Interviewer: A tyrosine in a loop of the target, with a patch of leucines on a helix nearby, gives this site its character. The target is uS8m, a protein of the small subunit of the mitochondrial ribosome, and the binder is a 91-residue helical miniprotein. All structures and outcomes here are computed, not measured, so any effect on binding is a prediction.
Target sequence: MSLVLLSHVCSHLQNTTRARLDQTSIPSTRQLLLISLLLQSSGLISSVTRGNTEGPDETYTPTTQANIATRRLWLGLKYYDNQPVMSRLQMVSKPTKRVFMGVTGLKELVMGRDTEYIKGLGPGEVLVMSTDRGIMEAREAVQRLMGGQLLCRVS
Starting binder sequence: HDDDELSREILERLVEQVSNAPNPDLFFAYLEILIEYLLEIFENRDSSSPEFRREIRERLEAFWEQVEREFGGDPEFESLRRAYRKLMKVL

Folding the sequences together gives this model.
Amino acid sequence: MSLVLLSHVCSHLQNTTRARLDQTSIPSTRQLLLISLLLQSSGLISSVTRGNTEGPDETYTPTTQANIATRRLWLGLKYYDNQPVMSRLQMVSKPTKRVFMGVTGLKELVMGRDTEYIKGLGPGEVLVMSTDRGIMEAREAVQRLMGGQLLCRVS
Amino acid sequence: HDDDELSREILERLVEQVSNAPNPDLFFAYLEILIEYLLEIFENRDSSSPEFRREIRERLEAFWEQVEREFGGDPEFESLRRAYRKLMKVL
Repeated sequence: MSLVLLSHVCSHLQNTTRARLDQTSIPSTRQLLLISLLLQSSGLISSVTRGNTEGPDETYTPTTQANIATRRLWLGLKYYDNQPVMSRLQMVSKPTKRVFMGVTGLKELVMGRDTEYIKGLGPGEVLVMSTDRGIMEAREAVQRLMGGQLLCRVS
Repeated sequence: HDDDELSREILERLVEQVSNAPNPDLFFAYLEILIEYLLEIFENRDSSSPEFRREIRERLEAFWEQVEREFGGDPEFESLRRAYRKLMKVL
């Protein structure tokens, strides 16, 4: 996972929700697809589809090597009572300093307790992780008894 | 600890999205994403309980029978059929 790319995506998503856009796009990579689906399942965004730089596909277009460079993930943004549902996206690991945490620390973190110099998660906050078994949320990682790299937190 | 609760939540939302697709183009688009998600879970992870794999296989097989009846003759369906066959090899 490119942490530089993820950092740009986090900033972009935060900027677009603050601007009250209905939808926005990010690069269509496997890892960003997984992160997007995680955000959708957590209720932070409404939809994940594919399209090009101009907008979501109007007719189904299979993703191929011929078109991969122009493909985008289109995310539906959510608002409640005039406030963004997804309001903050914050990198935990940076290209210059990667942050890892084991199961014991993660258990504390998901319960809302500060541990290993990382603030505990707030209510409804999602912690995106990279583990040996792929991208997953911190609570899933704890359930599977695995640690990994902390990527970003989203609330 | 045997329960893949969050993976099930993503799966259930994807299945709902496919089921509620308002037209065939969105149906194929959402189905592509569902298959890609399942491939990522099972192909690149040495992982998941045998019970979860068996459950997903059974649900997918039942679902796919219906999809083939309804869309099997569509030329654009062939790429999805290839992806499905790849998925079934790793399940």
How does the starting binder meet that tyrosine?

Designer: The tyrosine is the target's Tyr60. Binder residues Asp25, Phe28 and Glu32, all on helix 2, reach it in the model. Further along that helix, Ile33 and Tyr37 lie against the target's Leu37, as do Ile10 and Leu14 from helix 1. Charge matters too: binder Glu32 and Glu36 pair with the target's Arg50, and binder Asp4 pairs with its Arg144.

Interviewer: Start with Asp4, in the binder's first loop. What does Asp4→Asn do?

Designer: It is expected to help, so Asn4 joins the running best. Asp4 forms a salt bridge with the target's Arg144, while Asn4 only grazes that arginine. Elsewhere, binder Glu32 gains contact with the target's Thr63. Losing a salt bridge would suggest the opposite result, so the contacts don't explain the gain.

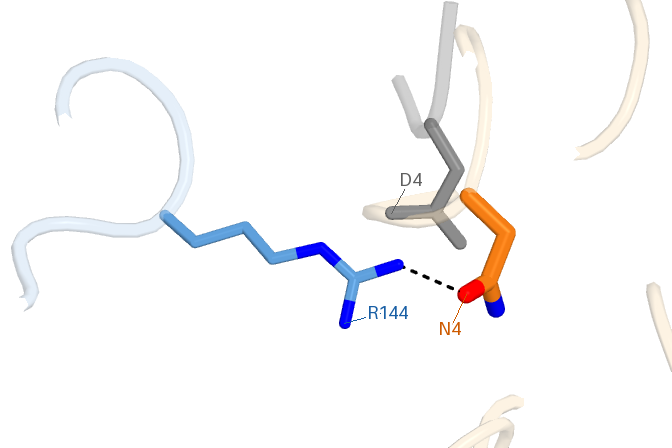
Asp4→Asn beside the target's Arg144, with the old side chain gray, the new one orange and the target's residues blue. Here and below, any dashes link polar atoms that lie close in one sampled model; the text follows the consensus of the predictions, so the two can differ.

Interviewer: The next mutant combines Asn4→Lys, Glu32→Gly on helix 2 and Ser79→Gly on helix 4. How does it fare?

Designer: It is expected to hurt badly, and the running best stays. Glu32 has a salt bridge with the target's Arg50 and hydrogen bonds to Tyr60 and Thr63; Gly32 keeps only faint contact with Arg50 and Tyr60. Lys4 loses touch with the target, Gly79 keeps a light brush with Tyr60, and the whole pose shifts. Glycine has no side chain to replace glutamate's charge, which probably matters, but three mutations arrive together and none can be singled out.

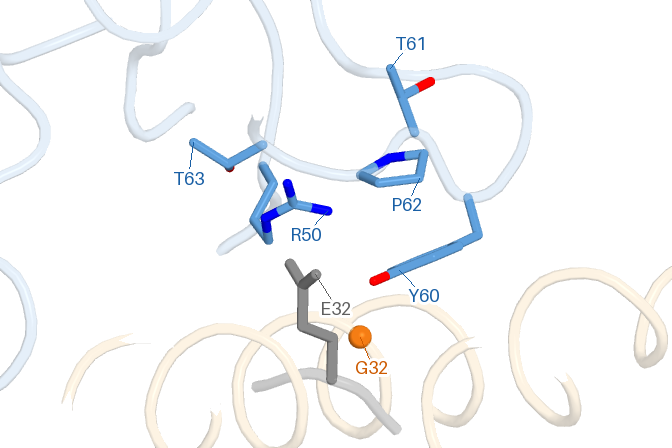
Glu32→Gly near the target's Arg50, Tyr60, Thr61, Pro62 and Thr63.

Interviewer: Tyr30 also sits on helix 2. What about Tyr30→Gln alone?

Designer: This one is expected to hurt, so it is dropped. Tyr30 rests against the target's Thr49, and Gln30 makes only slight contact there. Binder Glu32 also loses its side-chain contacts with Thr63, though binder Glu36 gains contact with the target's Leu33. A likely reason is that glutamine lacks tyrosine's broad aromatic ring.

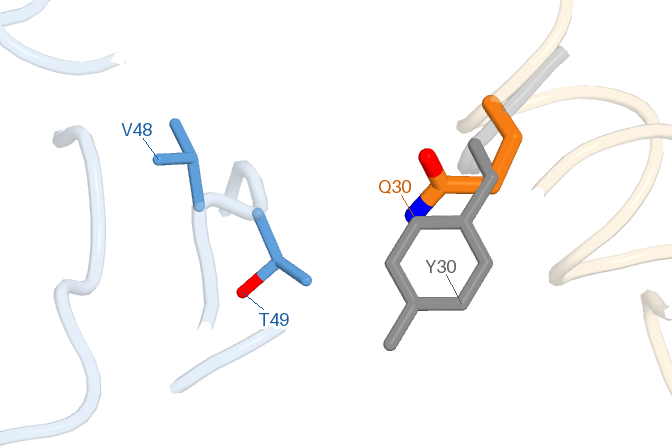
Tyr30→Gln near the target's Val48 and Thr49.

Interviewer: And Ser79→Met, on helix 4?

Designer: Little change is expected, and the running best keeps Ser79. The serine lightly meets the target's Tyr60 and Pro62; the methionine settles more fully against Pro62. The larger, greasier side chain finds a partner, yet that contact seems to add little.

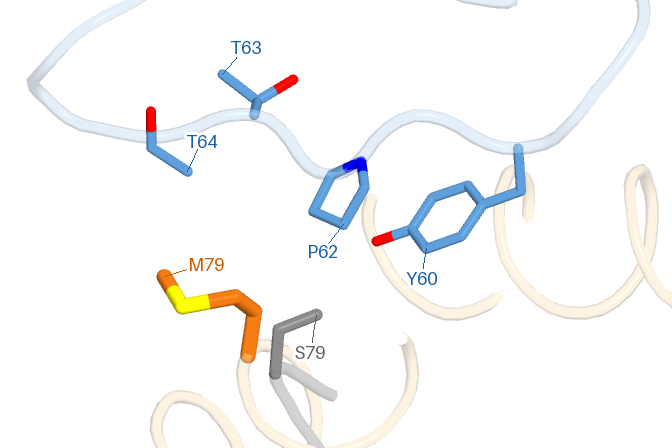
Ser79→Met near the target's Tyr60, Pro62, Thr63 and Thr64.

Interviewer: Now a pair: Phe28→Tyr on helix 2 and Arg45→Lys in the loop after it.

Designer: The pair is expected to make about no difference, and isn't adopted. Phe28 and Tyr28 both lie against the target's Tyr60, plausibly because both are aromatic. Arg45 has a slight contact with the target's Arg133, which Lys45 gives up.

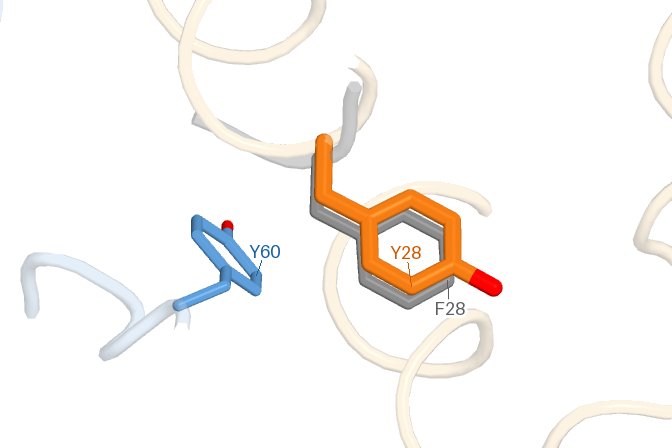
Phe28→Tyr beside the target's Tyr60.

Interviewer: Another triple: Asn4→Tyr, Ile10→Arg on helix 1 and Phe28→Ile.

Designer: It is expected to hurt badly, leaving the running best unchanged. The prediction doesn't settle on a trustworthy complex, so the new contacts can't be read. Before the change, Ile10 lies on the target's Leu37 and Phe28 on its Tyr60. A charged arginine is a poor match for a leucine patch, which may contribute, but the blame can't be divided among the three.

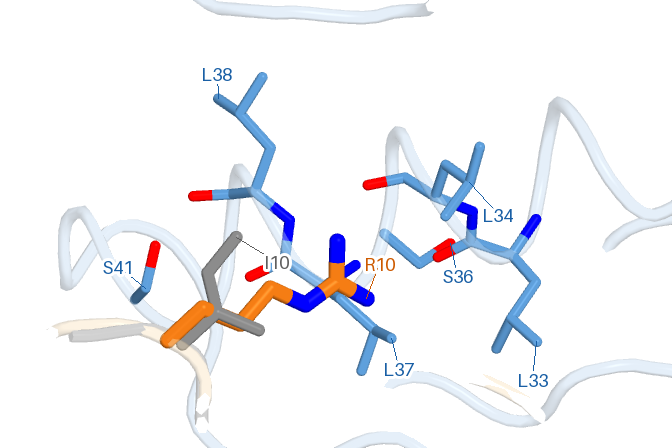
Ile10→Arg laid onto the earlier pose, near the target's Leu33, Leu34, Ser36, Leu37, Leu38 and Ser41.

Interviewer: The next mutant carries Glu5→Arg in the first loop, with Glu9→Lys and Arg13→Met on helix 1.

Designer: Together they are expected to help, and all three carry forward. Glu9 has no lasting contact, whereas Lys9 lies against the target's Ser41 and hydrogen-bonds to its backbone. Arg13 touches the target's Gln40 and hydrogen-bonds to the backbone of Ser46; Met13 gives up that bond but covers Gln40 and Ser41. Arg5 loses a faint contact with Gln143. The new lysine contact may help, though the three aren't tested apart.

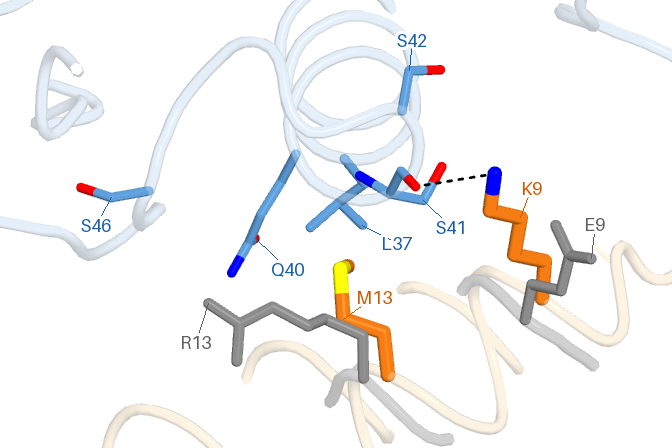
Arg13→Met and Glu9→Lys near the target's Leu37, Gln40, Ser41, Ser42 and Ser46.

Interviewer: Then Leu6→Asp in the first loop, with Asp25→Glu and Tyr30→Asp on helix 2?

Designer: A large loss is expected here, so none is kept. Asp30 loses Tyr30's contact with the target's Thr49. Glu25 still hydrogen-bonds to the backbone of Tyr60 and touches Thr59, but no longer lies against Tyr60. Asp6 moves closer to the target's Glu140, an unfavorable meeting of like charges. Losing the ring at position 30 fits the earlier glutamine result, but this trio doesn't isolate it.

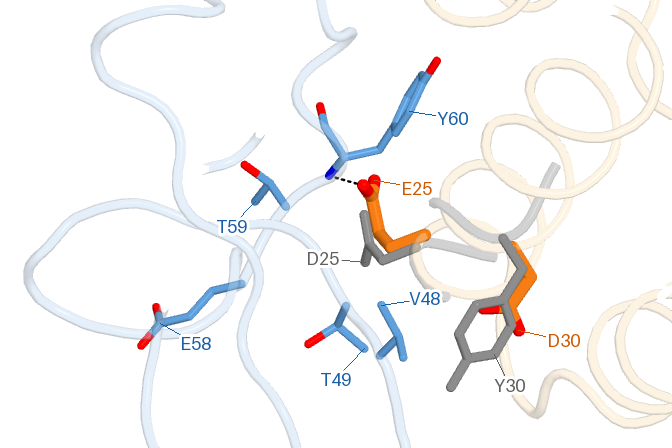
Asp25→Glu and Tyr30→Asp near the target's Val48, Thr49, Glu58, Thr59 and Tyr60.

Interviewer: What about Leu6→Ile with Lys86→Arg, the latter on helix 4?

Designer: The pair is expected to be neutral, and the running best stands. Leu6 and Ile6 make the same slight contact with the target's Glu140, and position 86 touches nothing either way. Both swaps keep the character of the side chain, which fits the small effect. Binder Arg45 and Ser79 do lose some contact, with Arg133 and Pro62.

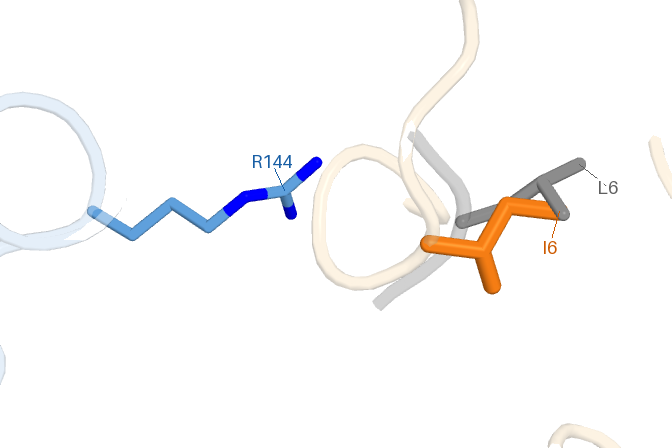
Leu6→Ile near the target's Arg144.

Interviewer: Asp46→Ile, in the loop after helix 2?

Designer: It is expected to leave binding about level, so Asp46 remains. The aspartate has no lasting contact; the isoleucine just reaches the target's Arg133 and Arg144. A greasy side chain has little to offer two charged arginines, and binder Ser79 loses its contact with Pro62.

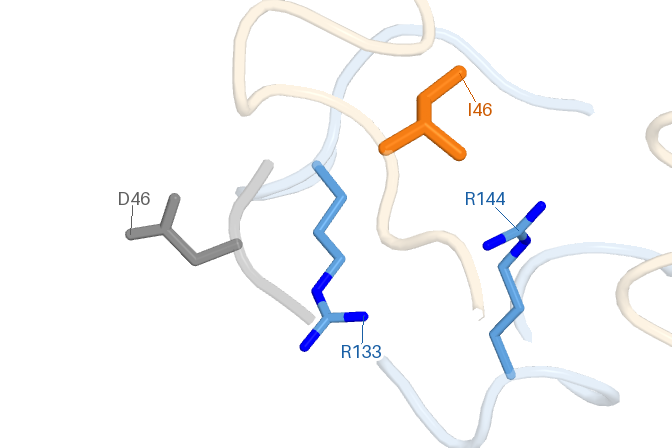
Asp46→Ile near the target's Arg133 and Arg144, with the old binder laid onto the new pose.

Interviewer: Next, Arg5→Glu together with Ile33→Val on helix 2.

Designer: The mutant is expected to hurt badly, and is set aside. Yet Val33 still lies against the target's Leu37, as Ile33 does, and Glu5 even regains a slight contact with Gln143. Valine is a little smaller than isoleucine, but the contacts don't account for so large a drop, nor show which mutation causes it.

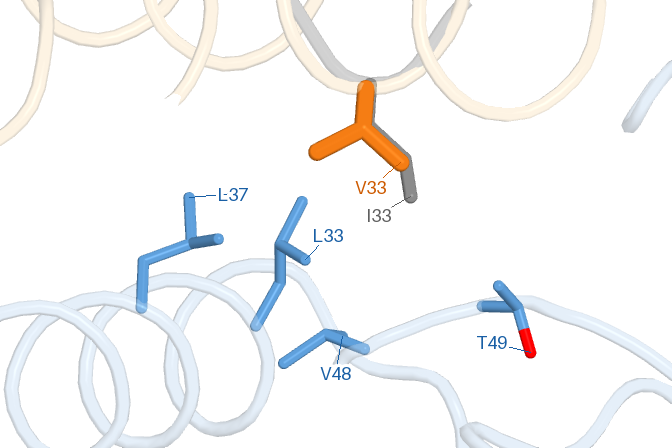
Ile33→Val near the target's Leu33, Leu37, Val48 and Thr49.

Interviewer: Glu40→Arg and Glu43→Asp, both near the end of helix 2?

Designer: Almost no net effect is expected, so the running best keeps both glutamates. Glu40 pairs with the target's Arg30 and lies on Leu34; Arg40 instead sits against Arg30, like charge beside like. Asp43 keeps Glu43's salt bridge to that same arginine, which may soften the cost. Binder Arg45 also loses its contacts with Arg133.

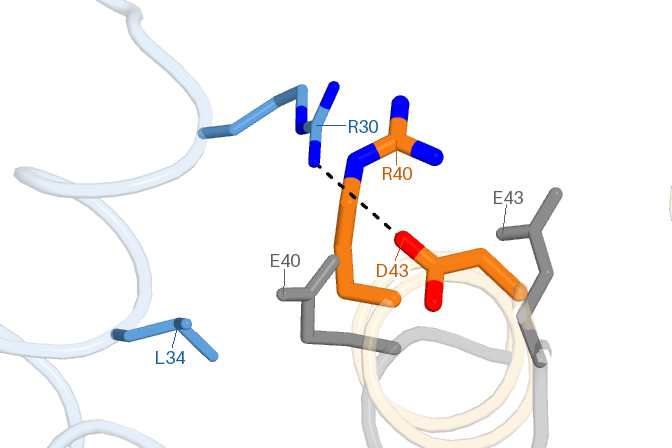
Glu40→Arg and Glu43→Asp near the target's Arg30 and Leu34.

Interviewer: Glu76→Ala, in the loop before helix 4, and Leu80→Met, on that helix?

Designer: They are expected to change little, and neither is adopted. Glu76 only skims the target's Tyr60 and Pro62, and Ala76 reaches neither. Leu80 and Met80 both cover Tyr60, as two greasy side chains of similar size plausibly can.

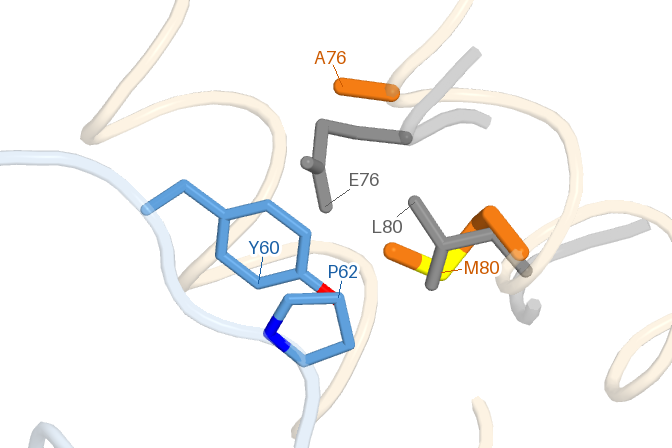
Leu80→Met and Glu76→Ala near the target's Tyr60 and Pro62.

Interviewer: Asp25→Asn on helix 2, paired with Arg45→Gly in the loop?

Designer: The pair is expected to help, and both mutations enter the running best. Asn25 keeps the hydrogen bond to the backbone of Tyr60 and the contact with Thr59, but no longer lies against Tyr60 itself. Gly45 drops Arg45's contacts with the target's Arg133. In exchange, binder Asp3 hydrogen-bonds to Arg133 through its backbone, and binder Phe77 moves onto Tyr60. Binder Tyr30, Ser79 and Leu80 each lose a contact. Removing a positive charge near target arginines may help, but the two mutations aren't separated.

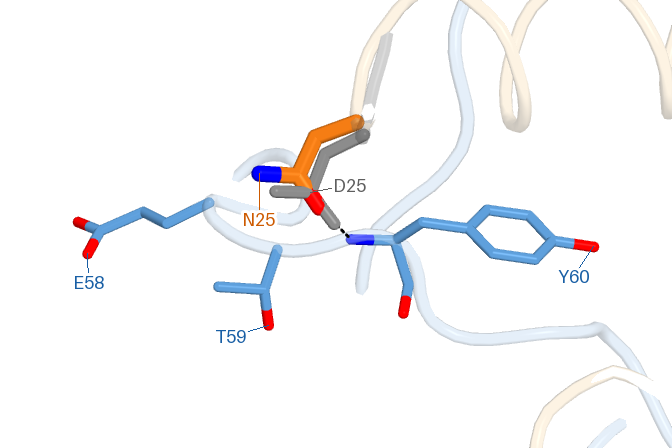
Asp25→Asn near the target's Glu58, Thr59 and Tyr60.

Interviewer: Now Asn4→Asp and Ser7→Pro in the first loop, plus Phe71→Trp on helix 3.

Designer: This mutant is expected to hurt, so the running best stays. The backbone of Asn4 hydrogen-bonds to the target's Arg144, and that bond disappears, along with backbone bonds from binder Asp3 to Arg133 and Leu6 to Arg144. Pro7 loses Ser7's slight contacts, and position 71 touches nothing before or after. Proline restricts the backbone, which may disturb this loop, but the mutations come as a set.

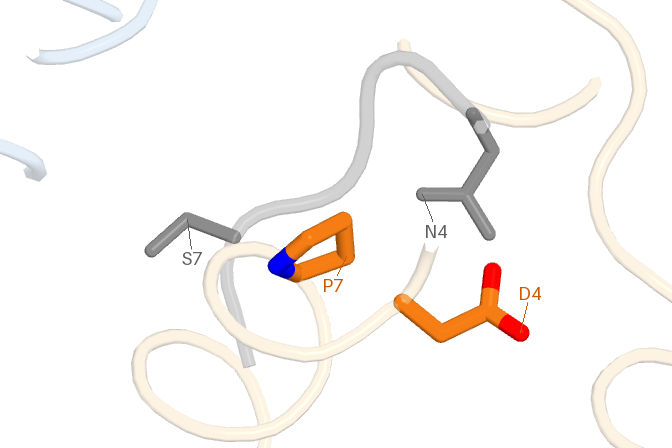
Asn4→Asp and Ser7→Pro, with the old binder laid onto the new pose and no target residue close enough to be drawn.

Interviewer: Leu6→Ile again, this time alone on the newer running best?

Designer: Again it is expected to be neutral, and Leu6 stays. Position 6 hydrogen-bonds to the target's Arg144 through its backbone, and the bond survives the swap. The side chain isn't making that bond, so a similar greasy one plausibly changes little.

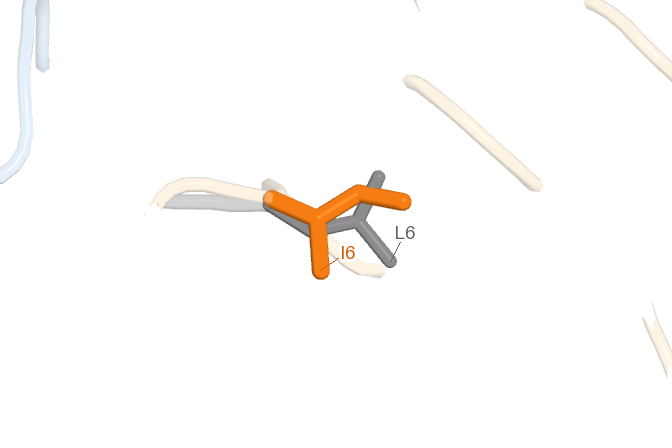
Leu6→Ile, with no target residue close enough to be drawn.

Interviewer: And Leu39→Ile, on helix 2?

Designer: No real change is expected, and Leu39 is kept. Neither side chain has a lasting contact with the target, and the two are alike in size and greasiness. Around them, binder Ser79 gains contact with Pro62 while Phe77 loses Tyr60.

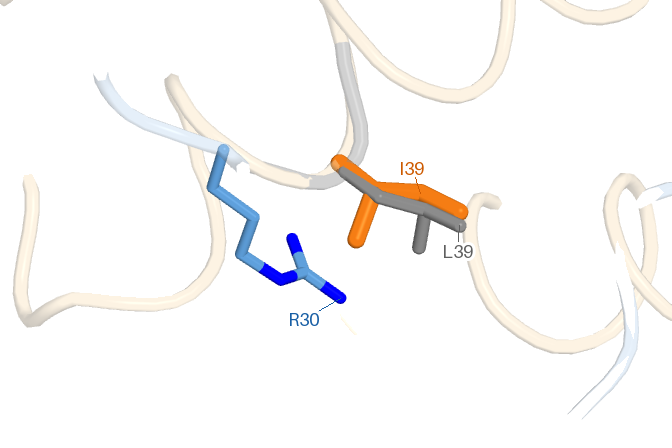
Leu39→Ile near the target's Arg30.

Interviewer: So which design stands as the overall best?

Designer: The one carrying Asp4→Asn, Glu5→Arg, Glu9→Lys, Arg13→Met, Asp25→Asn and Arg45→Gly. It is expected to bind far better than the start.
Best binder sequence: HDDNRLSRKILEMLVEQVSNAPNPNLFFAYLEILIEYLLEIFENGDSSSPEFRREIRERLEAFWEQVEREFGGDPEFESLRRAYRKLMKVL

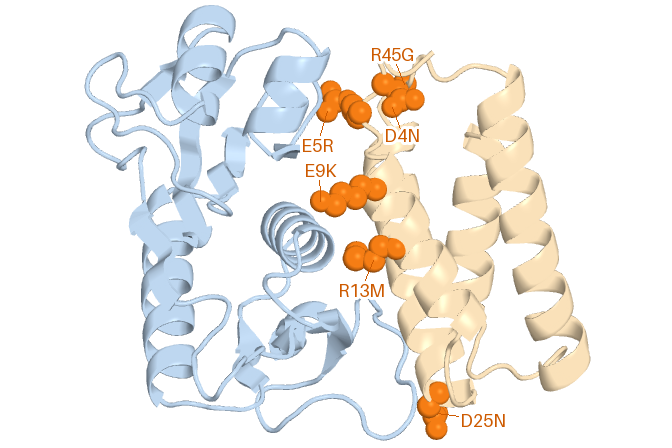
The whole complex, target pale blue and binder pale orange, with the side chains that differ from the start as orange spheres.

Interviewer: What does this target want from a binder?

Designer: The predictions favor an aromatic side chain at binder position 28 for the target's Tyr60, where phenylalanine and tyrosine look equivalent. Next to it, Asn25 and Glu32 supply hydrogen bonds, and Glu36 pairs with Arg50. Removing Glu32 looks risky, though that evidence comes from a triple mutant.

For the leucine patch, they favor greasy side chains at positions 10, 14 and 33, with Tyr37 alongside. Arginine at 10 and valine at 33 both appear only in mutants expected to do badly, so caution is wiser than certainty. Tyr30 is better supported: glutamine alone is expected to hurt there, even though the tyrosine's contact with Thr49 fades in the best design.

On helix 1, Lys9 and Met13 suit the polar stretch around Gln40 and Ser41, as part of a helpful trio. Near the target's Arg133 and Arg144, the loop's backbone does much of the bonding. Asparagine at 4 is favored over the original aspartate, despite the lost salt bridge, and an arginine at 45 looks unnecessary.

Positions 6, 39, 46 and 79 tolerate the single swaps tried there, so they offer little to gain from those changes. What to avoid is less settled: charge facing the leucines, loss of the ring at 30, and proline at 7 are the main suspects, and only the second is isolated.